Q: We have two chains to discuss, and the binder is a nanobody, numbered straight along its chain. First, the target, a DUF3887 domain-containing protein from Spirosoma pollinicola, possibly one domain of it: MNHTTLFLIAGLLAHVAQAQTFRASATNSKLDSLAKLAQRFTNNNQPDSLYALMGDDFKKAISMNRVKQVLRGINKEAGEWISLESQAVTGGVAHYKAVFKLMSFNFYISQDKQGKIYTYLFKPL
And the starting binder: QVQLQESGGGLVQPGGSLRLSCAASGSPINIYNMGWYRQPPGKQREWVATINGYGSIGYADSVKGRFAISRDNAKNTVYLQMNDLKPEDTAVYYCNALWPINESWGQGTQVTVSS

This is the structural model for those sequences.
Amino acid sequence: MNHTTLFLIAGLLAHVAQAQTFRASATNSKLDSLAKLAQRFTNNNQPDSLYALMGDDFKKAISMNRVKQVLRGINKEAGEWISLESQAVTGGVAHYKAVFKLMSFNFYISQDKQGKIYTYLFKPL
Amino acid sequence: QVQLQESGGGLVQPGGSLRLSCAASGSPINIYNMGWYRQPPGKQREWVATINGYGSIGYADSVKGRFAISRDNAKNTVYLQMNDLKPEDTAVYYCNALWPINESWGQGTQVTVSS
């Protein structure tokens, strides 16, 4: 975890398996709602609101200032977050293709028992 | 940053069993979303099983009922018990740790199911 800028990691793409299931329609309505709120708060430059979606365990590891830094980096390098394209839900983790103006990512989000963000990860396609 | 080391792979006949281990260091794993993935020859890496930070478990349909994921927090280790192995289970198996904004992978362990 060398890059503290840091909803992005340098590494190979992690793809969830789709061989035996048509997961293109698989969704989780709570995770969809969280992901859409995160998209809105990112686009509106609302890091405080985005941080409020994150759970207590997440916040023990990731500070508000770190979230602000990552939002500035995404805005600068990727531009507007245009869409979330559902790919799969596996092991309680929703996977989307997150399409930004200048680039796209694999996006992974999960929630804790209180419905707050537990994991929040962007990876290169 | 958590570091992961898989072990327990090998050559086994169809119908046999193997137990994979994923030893973690650098951070306690009890809070991580821990998973097993596999990459069959010439194919993309695919999800196998997950045990999350609060103990919920999920499996890919192709392994459900045959594979069991478990976690021993005291040993900082995740296991994959693989029973009734089939030739299509042949792959490099990878351990994965995901939390909160990062993903770590082990180096992989080869599992070969062949007569």
Where does the binder sit?

A: Structures and binding effects here are all calculated; nothing has been measured. In the starting model, the third loop (CDR3) does much of the work. Leu98 lies against target Val93 and Thr119, Trp99 spans Asp57, Ala61, Tyr118 and Thr119, and Pro100 and Ile101 reach the greasy patch around Phe58 and Ile62. Glu103 forms a salt bridge with target Lys123. In CDR1, Ile31 touches Asp57 and its backbone hydrogen-bonds to Tyr118. In CDR2, Thr50 meets Gly91 and Tyr54 meets Asp112 and Lys113. Framework Trp47 covers Thr90 and Gly91.

Q: Round 1 changes two CDR1 residues of the starting design. In which direction does Asn30→Thr + Asn33→Tyr push binding?

A: Downward, and far, by prediction; the start remains the current lead. Asn30 had no steady contact with the target and Asn33 only grazed Val93. The model finds no dependable placement for the variant, so its new contacts can't be read. Tyrosine is much larger than asparagine, so lack of room at 33 is a possible cause, but the pair isn't separated.

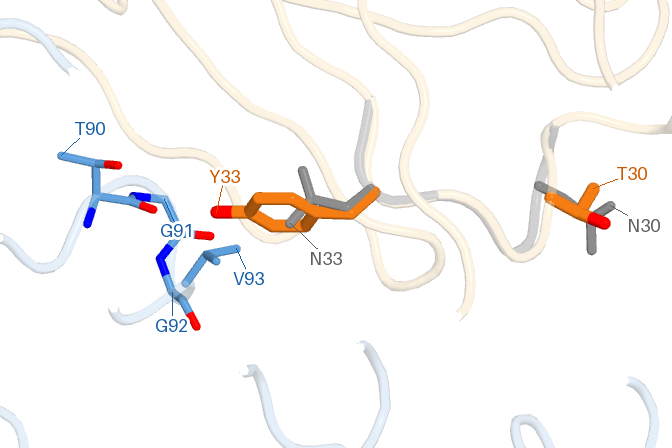
Asn33→Tyr and Asn30→Thr, old side chains gray and new ones orange, near target Thr90, Gly91, Gly92 and Val93 in blue, with the variant laid onto the earlier pose. Dashes in these pictures mark polar contacts in a single prediction; the text goes by what most predictions agree on, which may be fewer bonds.

Q: Round 2 moves to CDR2 and CDR3. Is binding to the target diminished in the Gly53→His + Pro100→His variant?

A: No, it is predicted to be undiminished, but no better either, so the lead stays. His53 now rests on target Tyr118. His100 gives up Ala61 and Ile62 but keeps Phe58, adds Asp57 and Tyr118, and its side chain hydrogen-bonds to the backbone of Tyr118. The binder shifts, however: Ile31 and Trp99 lose Asp57, and Trp99 also loses Tyr118. Gains and losses plausibly cancel.

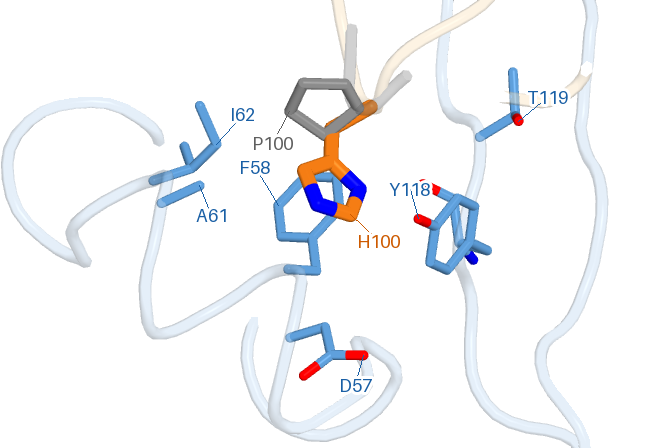
Pro100→His beside target Asp57, Phe58, Ala61, Ile62, Tyr118 and Thr119.

Q: Round 3 returns to the same lead. What does Ile31→Lys + Ile101→Leu do to the strength of the complex?

A: Nothing notable in the prediction, and neither change is kept. Lys31 forms a salt bridge with target Asp57, as opposite charges can, while its backbone bond to Tyr118 persists. Leu101 loses Phe7, holds Phe58 and Ile62, and adds Arg66 and Tyr120. On contacts alone one might expect a gain; they don't explain why none appears.

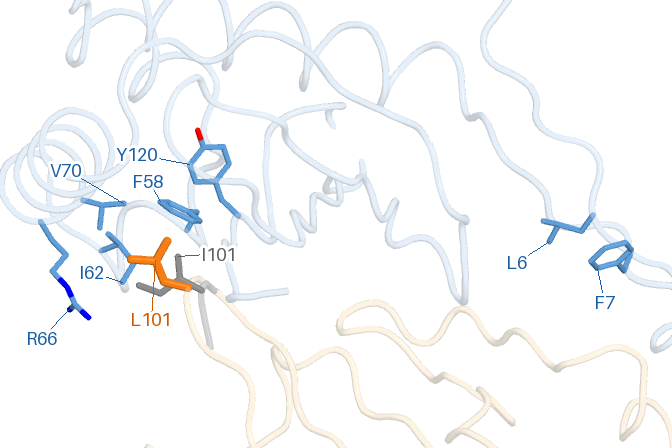
Ile101→Leu beside target Phe7, Phe58, Ile62, Arg66 and Tyr120.

Q: Round 4 tries position 33 again, with a new partner in CDR3. In which direction does Asn33→Tyr + Asn102→Thr push binding?

A: Far downward, the model predicts, so the lead is unchanged. Asn33 made only slight contact with Val93, and Asn102 only slight contact with Leu121. As in round 1, no trustworthy arrangement emerges. The bulk of Tyr33 is again a plausible culprit, though Thr102 could share the blame.

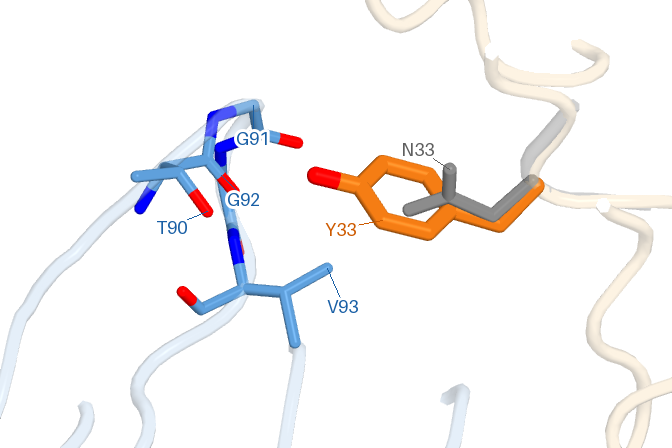
Asn33→Tyr near target Thr90, Gly91, Gly92 and Val93, with the variant laid onto the earlier pose.

Q: Round 5 pairs His100 with a change in CDR2. Is binding to the target diminished in the Tyr54→Glu + Pro100→His variant?

A: Yes, greatly diminished by prediction, and the lead holds. Tyr54 had lain against Asp112 and Lys113, and Pro100 against Phe58, Ala61 and Ile62. The variant's placement is too uncertain to interpret. His100 was tolerated alongside His53 in round 2, so suspicion leans toward Glu54, whose negative charge would enter near Asp112 as well as Lys113.

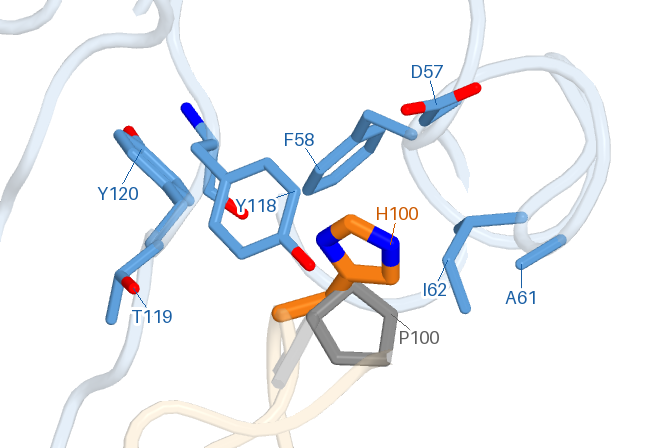
Pro100→His beside target Asp57, Phe58, Ala61, Ile62, Tyr118, Thr119 and Tyr120.

Q: Round 6 works at the end of CDR3. What does Asn102→Met + Glu103→Tyr do to the strength of the complex?

A: It weakens it severely, according to the prediction, so both changes are dropped. Asn102 had little contact to lose, but Glu103 held the salt bridge to target Lys123. Tyrosine carries no negative charge to replace it, a likely part of the problem. The model gives no reliable pose, and Met102 can't be ruled out as a contributor.

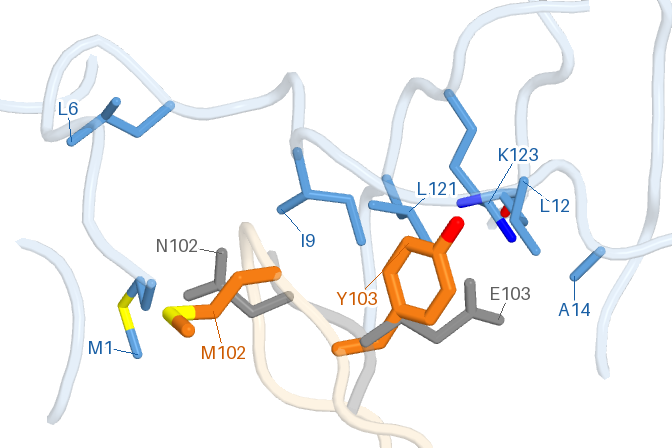
Glu103→Tyr and Asn102→Met near target Leu121 and Lys123, with the variant laid onto the earlier pose.

Q: Round 7 alters CDR1 and CDR2 together. In which direction does Ile31→Val + Tyr54→His push binding?

A: Downward again, by a large predicted margin; the lead survives. Ile31 had touched Asp57, with its backbone bonded to Tyr118, and Tyr54 had covered Asp112 and Lys113. Both replacements are smaller, which may leave less surface in contact. That is only a guess, since the variant has no well-defined position on the target.

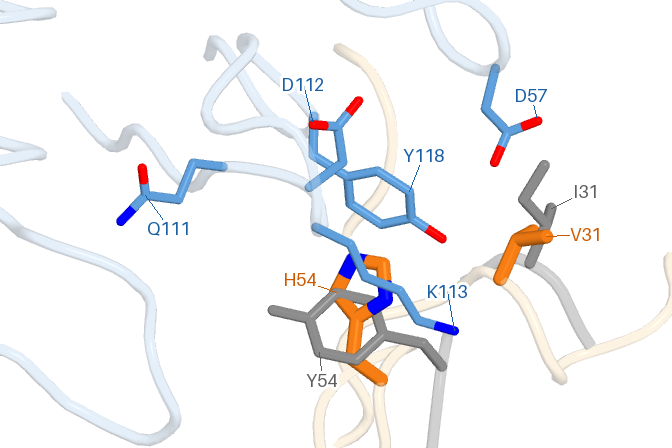
Tyr54→His and Ile31→Val beside target Asp57, Asp112, Lys113 and Tyr118.

Q: Round 8 combines Tyr33 with a change at the large aromatic residue of CDR3. Is binding to the target diminished in the Asn33→Tyr + Trp99→Gly variant?

A: No; it is predicted to be greatly enhanced, and both substitutions enter the current lead. Tyr33 now reaches Val93, Ser110 and Tyr118, and its side chain hydrogen-bonds to the backbone of Gln111. Gly99 gives up all of Trp99's side-chain contacts, but its backbone bonds to Thr119. The binder shifts, and Pro100 trades Ile62 for Tyr118. Removing the bulky tryptophan may make room for Tyr33, although neither change was tried alone.

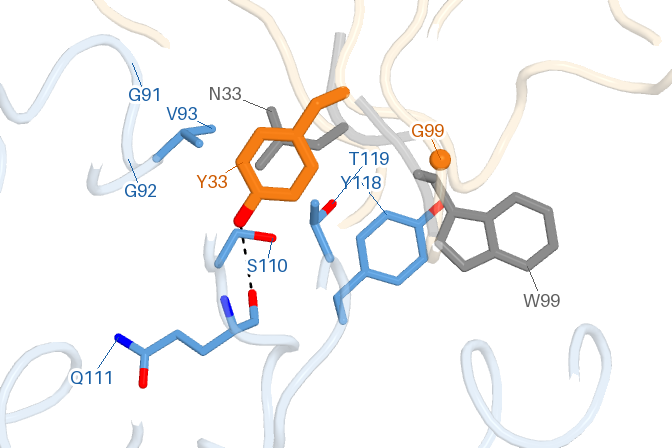
Asn33→Tyr and Trp99→Gly beside target Val93, Ser110, Gln111, Tyr118 and Thr119.

Q: Round 9 starts from that new lead. What does Pro100→Ala + Ile101→Thr do to the strength of the complex?

A: It weakens it greatly by prediction, so Pro100 and Ile101 stay. Ala100 keeps Phe58, Tyr118 and the backbone pairing with Tyr120, but loses Ala61. Thr101 still touches Phe58 and Ile62. Elsewhere, Ile31 slips off Asp57 and Tyr54 off Tyr118. Both new side chains offer less greasy surface to this patch, which may matter; the contact changes look modest for so large a drop.

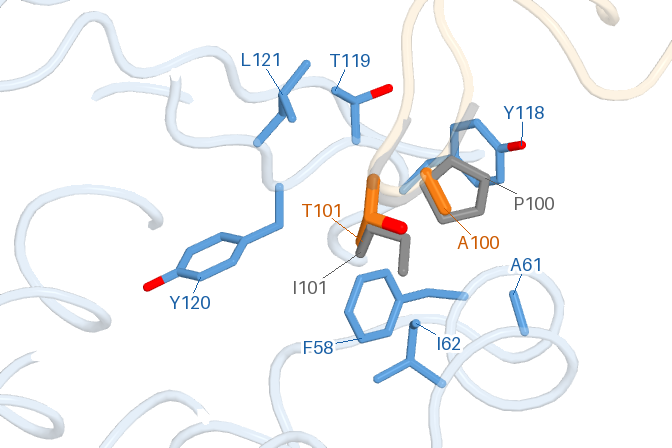
Pro100→Ala and Ile101→Thr beside target Phe58, Ala61, Ile62, Tyr118 and Tyr120.

Q: Round 10 tests the new tyrosine. In which direction does Tyr33→Leu + Gly58→Asn push binding?

A: Far downward, in the model's estimate, and the lead keeps Tyr33 and Gly58. Leu33 makes only faint contact with Gly91, Val93 and Tyr118, and loses the bond to Gln111's backbone. Leucine has neither an aromatic ring nor a hydroxyl, a likely reason for the loss. Asn58 does gain Gly91, and Thr50 gains a hydrogen bond to that residue's backbone, but these don't rescue the prediction.

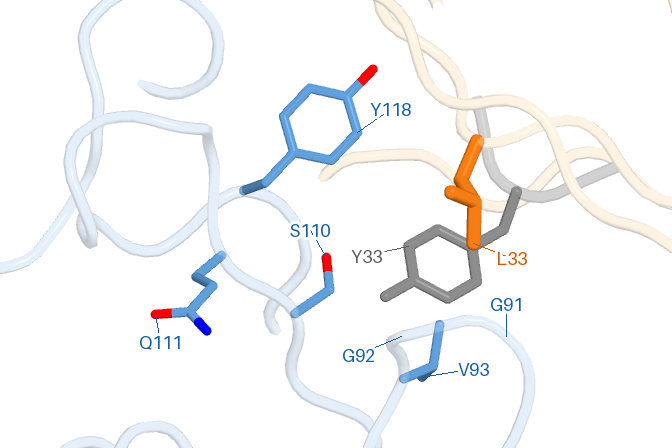
Tyr33→Leu beside target Gly91, Val93, Ser110, Gln111 and Tyr118.

Q: Round 11 puts a tyrosine in each of two loops. Is binding to the target diminished in the Ile31→Tyr + Gly99→Tyr variant?

A: Yes, strongly diminished by prediction; neither tyrosine is retained. Tyr31 covers Asp57 and Tyr118, and Tyr99 also lies on Tyr118, so aromatic contact increases. But the backbone bonds from position 31 to Tyr118 and from position 99 to Thr119 both vanish. Larger side chains may disturb that close backbone approach, though which substitution matters more is unresolved.

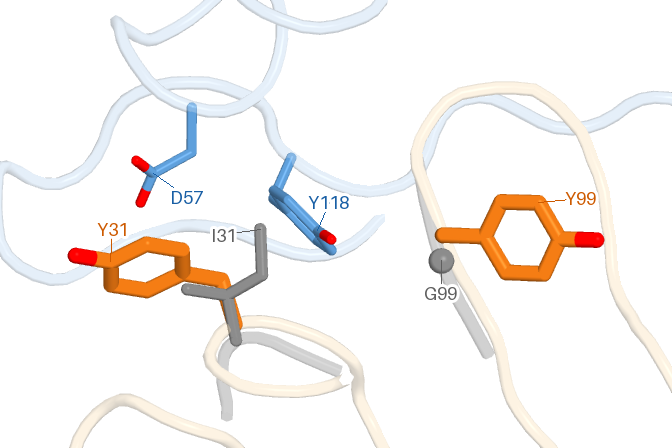
Ile31→Tyr and Gly99→Tyr beside target Asp57 and Tyr118.

Q: Round 12 changes CDR2 and CDR3. What does Tyr54→Arg + Pro100→Phe do to the strength of the complex?

A: It is predicted to weaken it severely, leaving the lead as it was. In that lead, Tyr54 hydrogen-bonds to Asp57 and touches Asp112, Lys113 and Tyr118, while Pro100 contacts Phe58, Ala61 and Tyr118. The modelled variant never settles. Arginine's positive charge near target Lys113 may be unfavorable, but Phe100 is an equally open suspect.

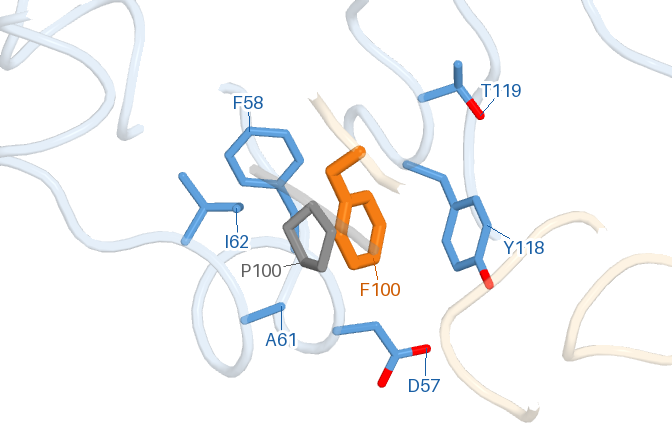
Pro100→Phe beside target Asp57, Phe58, Ala61, Ile62, Tyr118 and Thr119.

Q: Round 13 makes three changes at once. In which direction does Tyr54→Phe + Leu98→Glu + Pro100→Asp push binding?

A: Sharply downward by prediction, and all three are discarded. Leu98 had been nestled against Val93 and Thr119; Pro100 had faced Phe58, Ala61 and Tyr118. Placing negative charges at these largely greasy contacts is a plausible source of trouble. Phe54 also lacks the hydroxyl of Tyr54. With no dependable pose, the three effects can't be separated.

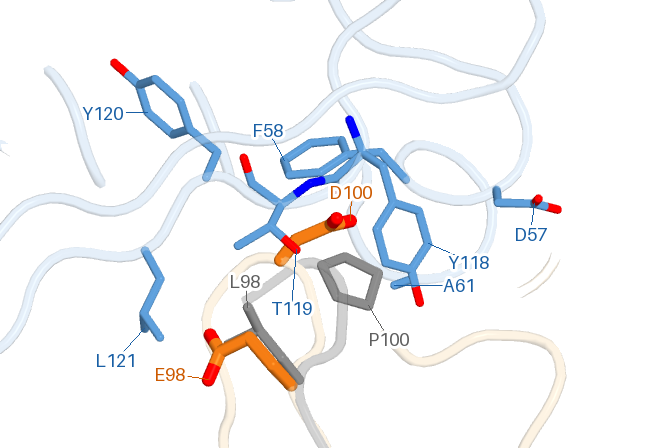
Pro100→Asp and Leu98→Glu near target Phe58, Ala61, Tyr118 and Thr119, with the variant laid onto the earlier pose.

Q: Round 14 enlarges two neighbors late in CDR2. Is binding to the target diminished in the Gly58→Lys + Tyr59→Trp variant?

A: Yes, much diminished by prediction, so the lead is untouched. Both original residues only brushed Phe22. Lys58 gains Gly91 and Gly92, while Trp59 has no steady contact. As the binder shifts, Thr50 loses Gly91 and Tyr54 loses Tyr118. The added bulk may displace the loop, though the pair doesn't show which residue does so.

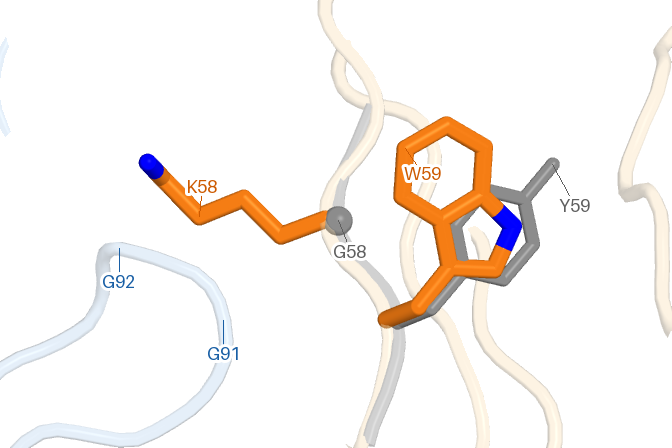
Gly58→Lys and Tyr59→Trp beside target Gly91 and Gly92, with the old binder laid onto the new pose.

Q: Round 15 returns to CDR1. What does Tyr32→Thr + Tyr33→Leu do to the strength of the complex?

A: It weakens it by a wide predicted margin, and both tyrosines remain. Position 32 grazes Tyr118 before and after. Leu33 keeps Val93 but loses Ser110, Tyr118 and the bond to Gln111's backbone. As in round 10, the missing ring and hydroxyl probably count. Tyr54 also loses Tyr118, and Pro100 loses Ala61.

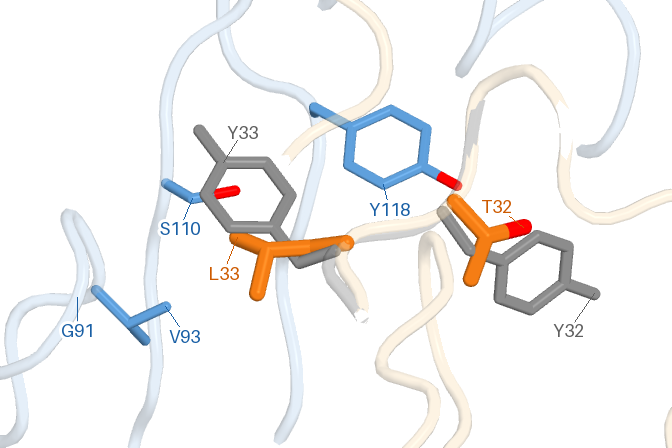
Tyr33→Leu and Tyr32→Thr beside target Val93, Ser110 and Tyr118, with the old binder laid onto the new pose.

Q: Round 16 brings back the two histidines of round 2 with a third change. In which direction does Gly53→His + Leu98→Ile + Pro100→His push binding?

A: Upward, a clear predicted gain, and all three join the current lead. His53 rests on Tyr118. Ile98 keeps Thr119 and swaps Val93 for Tyr108. His100 loses Ala61 but adds Asp57, and its side chain hydrogen-bonds to Tyr118's backbone, something proline's cannot do. Some contacts are lost: Ile31 leaves Asp57, Tyr54 drops its bond there, and Tyr33 exchanges its bond to Gln111's backbone for one to Ser110. The histidines gained nothing in round 2, so the background or Ile98 may matter.

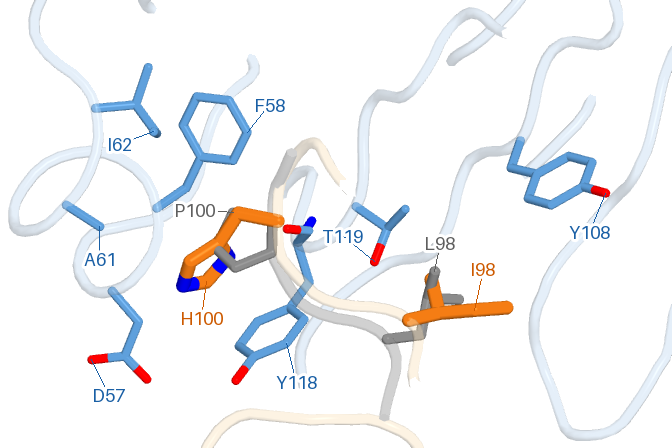
Pro100→His and Leu98→Ile beside target Asp57, Phe58, Ala61, Tyr108, Tyr118 and Thr119.

Q: Round 17 builds on that version. Is binding to the target diminished in the Thr50→Ser + Asn102→Lys variant?

A: Yes, heavily diminished by prediction; Thr50 and Asn102 stay. Ser50, lacking threonine's methyl group, has only a weak hold on Gly91, which may contribute. Lys102 grazes Leu121 just as Asn102 did. The binder also shifts, and Ile98 loses Tyr108. These contacts don't fully account for the size of the fall.

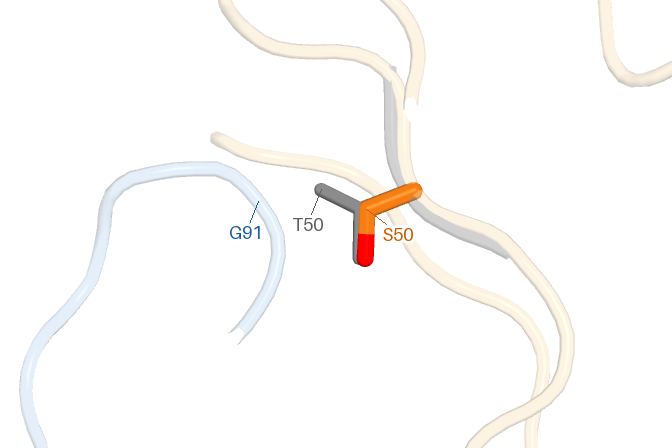
Thr50→Ser beside target Gly91, with the old binder laid onto the new pose.

Q: Round 18 revisits positions 31 and 99. What does Ile31→Pro + Gly99→Glu do to the strength of the complex?

A: It is expected to weaken it greatly, so the lead doesn't change. Pro31 preserves the backbone bond to Tyr118. Glu99 makes only slight contact with Thr119 and loses Gly99's backbone bond to it. As with Tyr99, a side chain here may interfere with that approach, though Pro31 could still contribute.

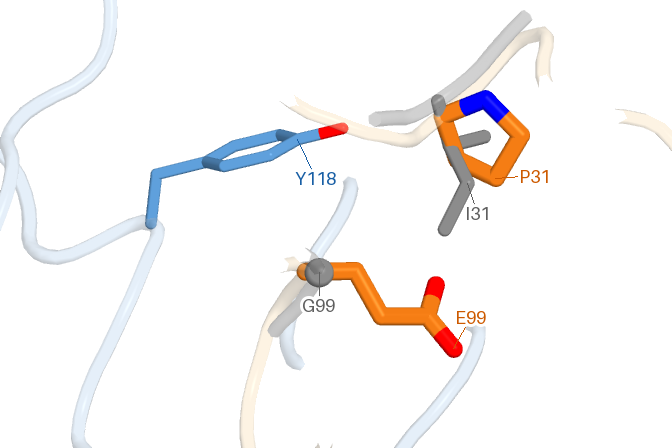
Ile31→Pro and Gly99→Glu beside target Tyr118.

Q: Round 19 puts two acids into CDR2. In which direction does Tyr54→Glu + Ser56→Asp push binding?

A: Upward, a clear gain by prediction, and both are carried forward. Ser56 had no steady contact; Asp56 touches Phe22 and forms a salt bridge with Lys113. Glu54 still rests against Lys113, where opposite charge may help. Glu103 also gains Tyr108, while Tyr33 loses its bond to Ser110. Glu54 accompanied a steep loss in round 5, but with different surroundings and partners.

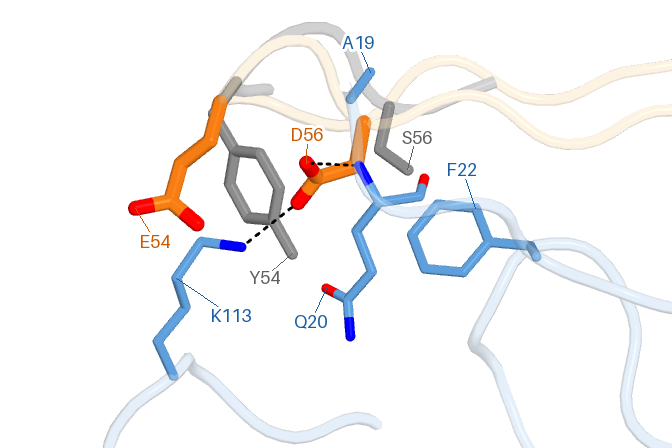
Ser56→Asp and Tyr54→Glu beside target Ala19, Gln20, Phe22 and Lys113.

Q: Which design finishes as the best overall?

A: The one from round 19, predicted to bind far more strongly than the start. It carries Asn33→Tyr, Gly53→His, Tyr54→Glu, Ser56→Asp, Leu98→Ile, Trp99→Gly and Pro100→His.
Final binder: QVQLQESGGGLVQPGGSLRLSCAASGSPINIYYMGWYRQPPGKQREWVATINHEGDIGYADSVKGRFAISRDNAKNTVYLQMNDLKPEDTAVYYCNAIGHINESWGQGTQVTVSS

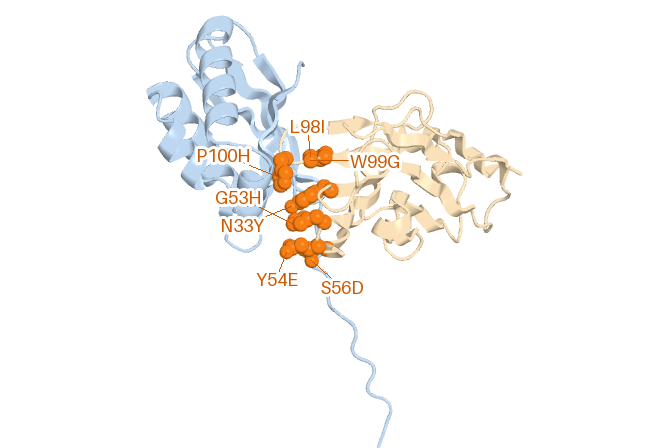
The whole final complex, with the target pale blue, the binder pale orange and the side chains that differ from the start as orange spheres.

Q: So what does this target want from a binder?

A: The predictions favor a tyrosine at 33, reaching Val93, Ser110 and Tyr118, paired with glycine at 99, whose backbone bonds to Thr119. Tyr33 fared badly both times Trp99 was present, and leucine at 33 failed twice. Tyrosine and glutamate at 99 also failed, always with partners.

In CDR3, they favor a greasy, branched side chain at 98 against Tyr108 and Thr119, and a histidine at 100 that can both touch Phe58 and hydrogen-bond to Tyr118's backbone. That histidine's benefit depends on its setting. Isoleucine at 101 suits Phe58 and Ile62; leucine looked neutral there. Glu103 is worth keeping for its salt bridge to Lys123.

In CDR2, acids at 54 and 56 suit Lys113, with Asp56 forming the salt bridge, and His53 covers Tyr118. Thr50 sits well on Phe22 and Gly91, while the backbone of Ile57 pairs with that of Phe22. In CDR1, the backbone of Ile31 bonds to Tyr118; a lysine there was neutral in the original background.

What to avoid, as far as paired changes can show: bulk at 99, acids at 98 or 100, loss of the negative charge at 103, and larger residues at 58. None of these was tested alone, so each is a lead to follow, not a rule.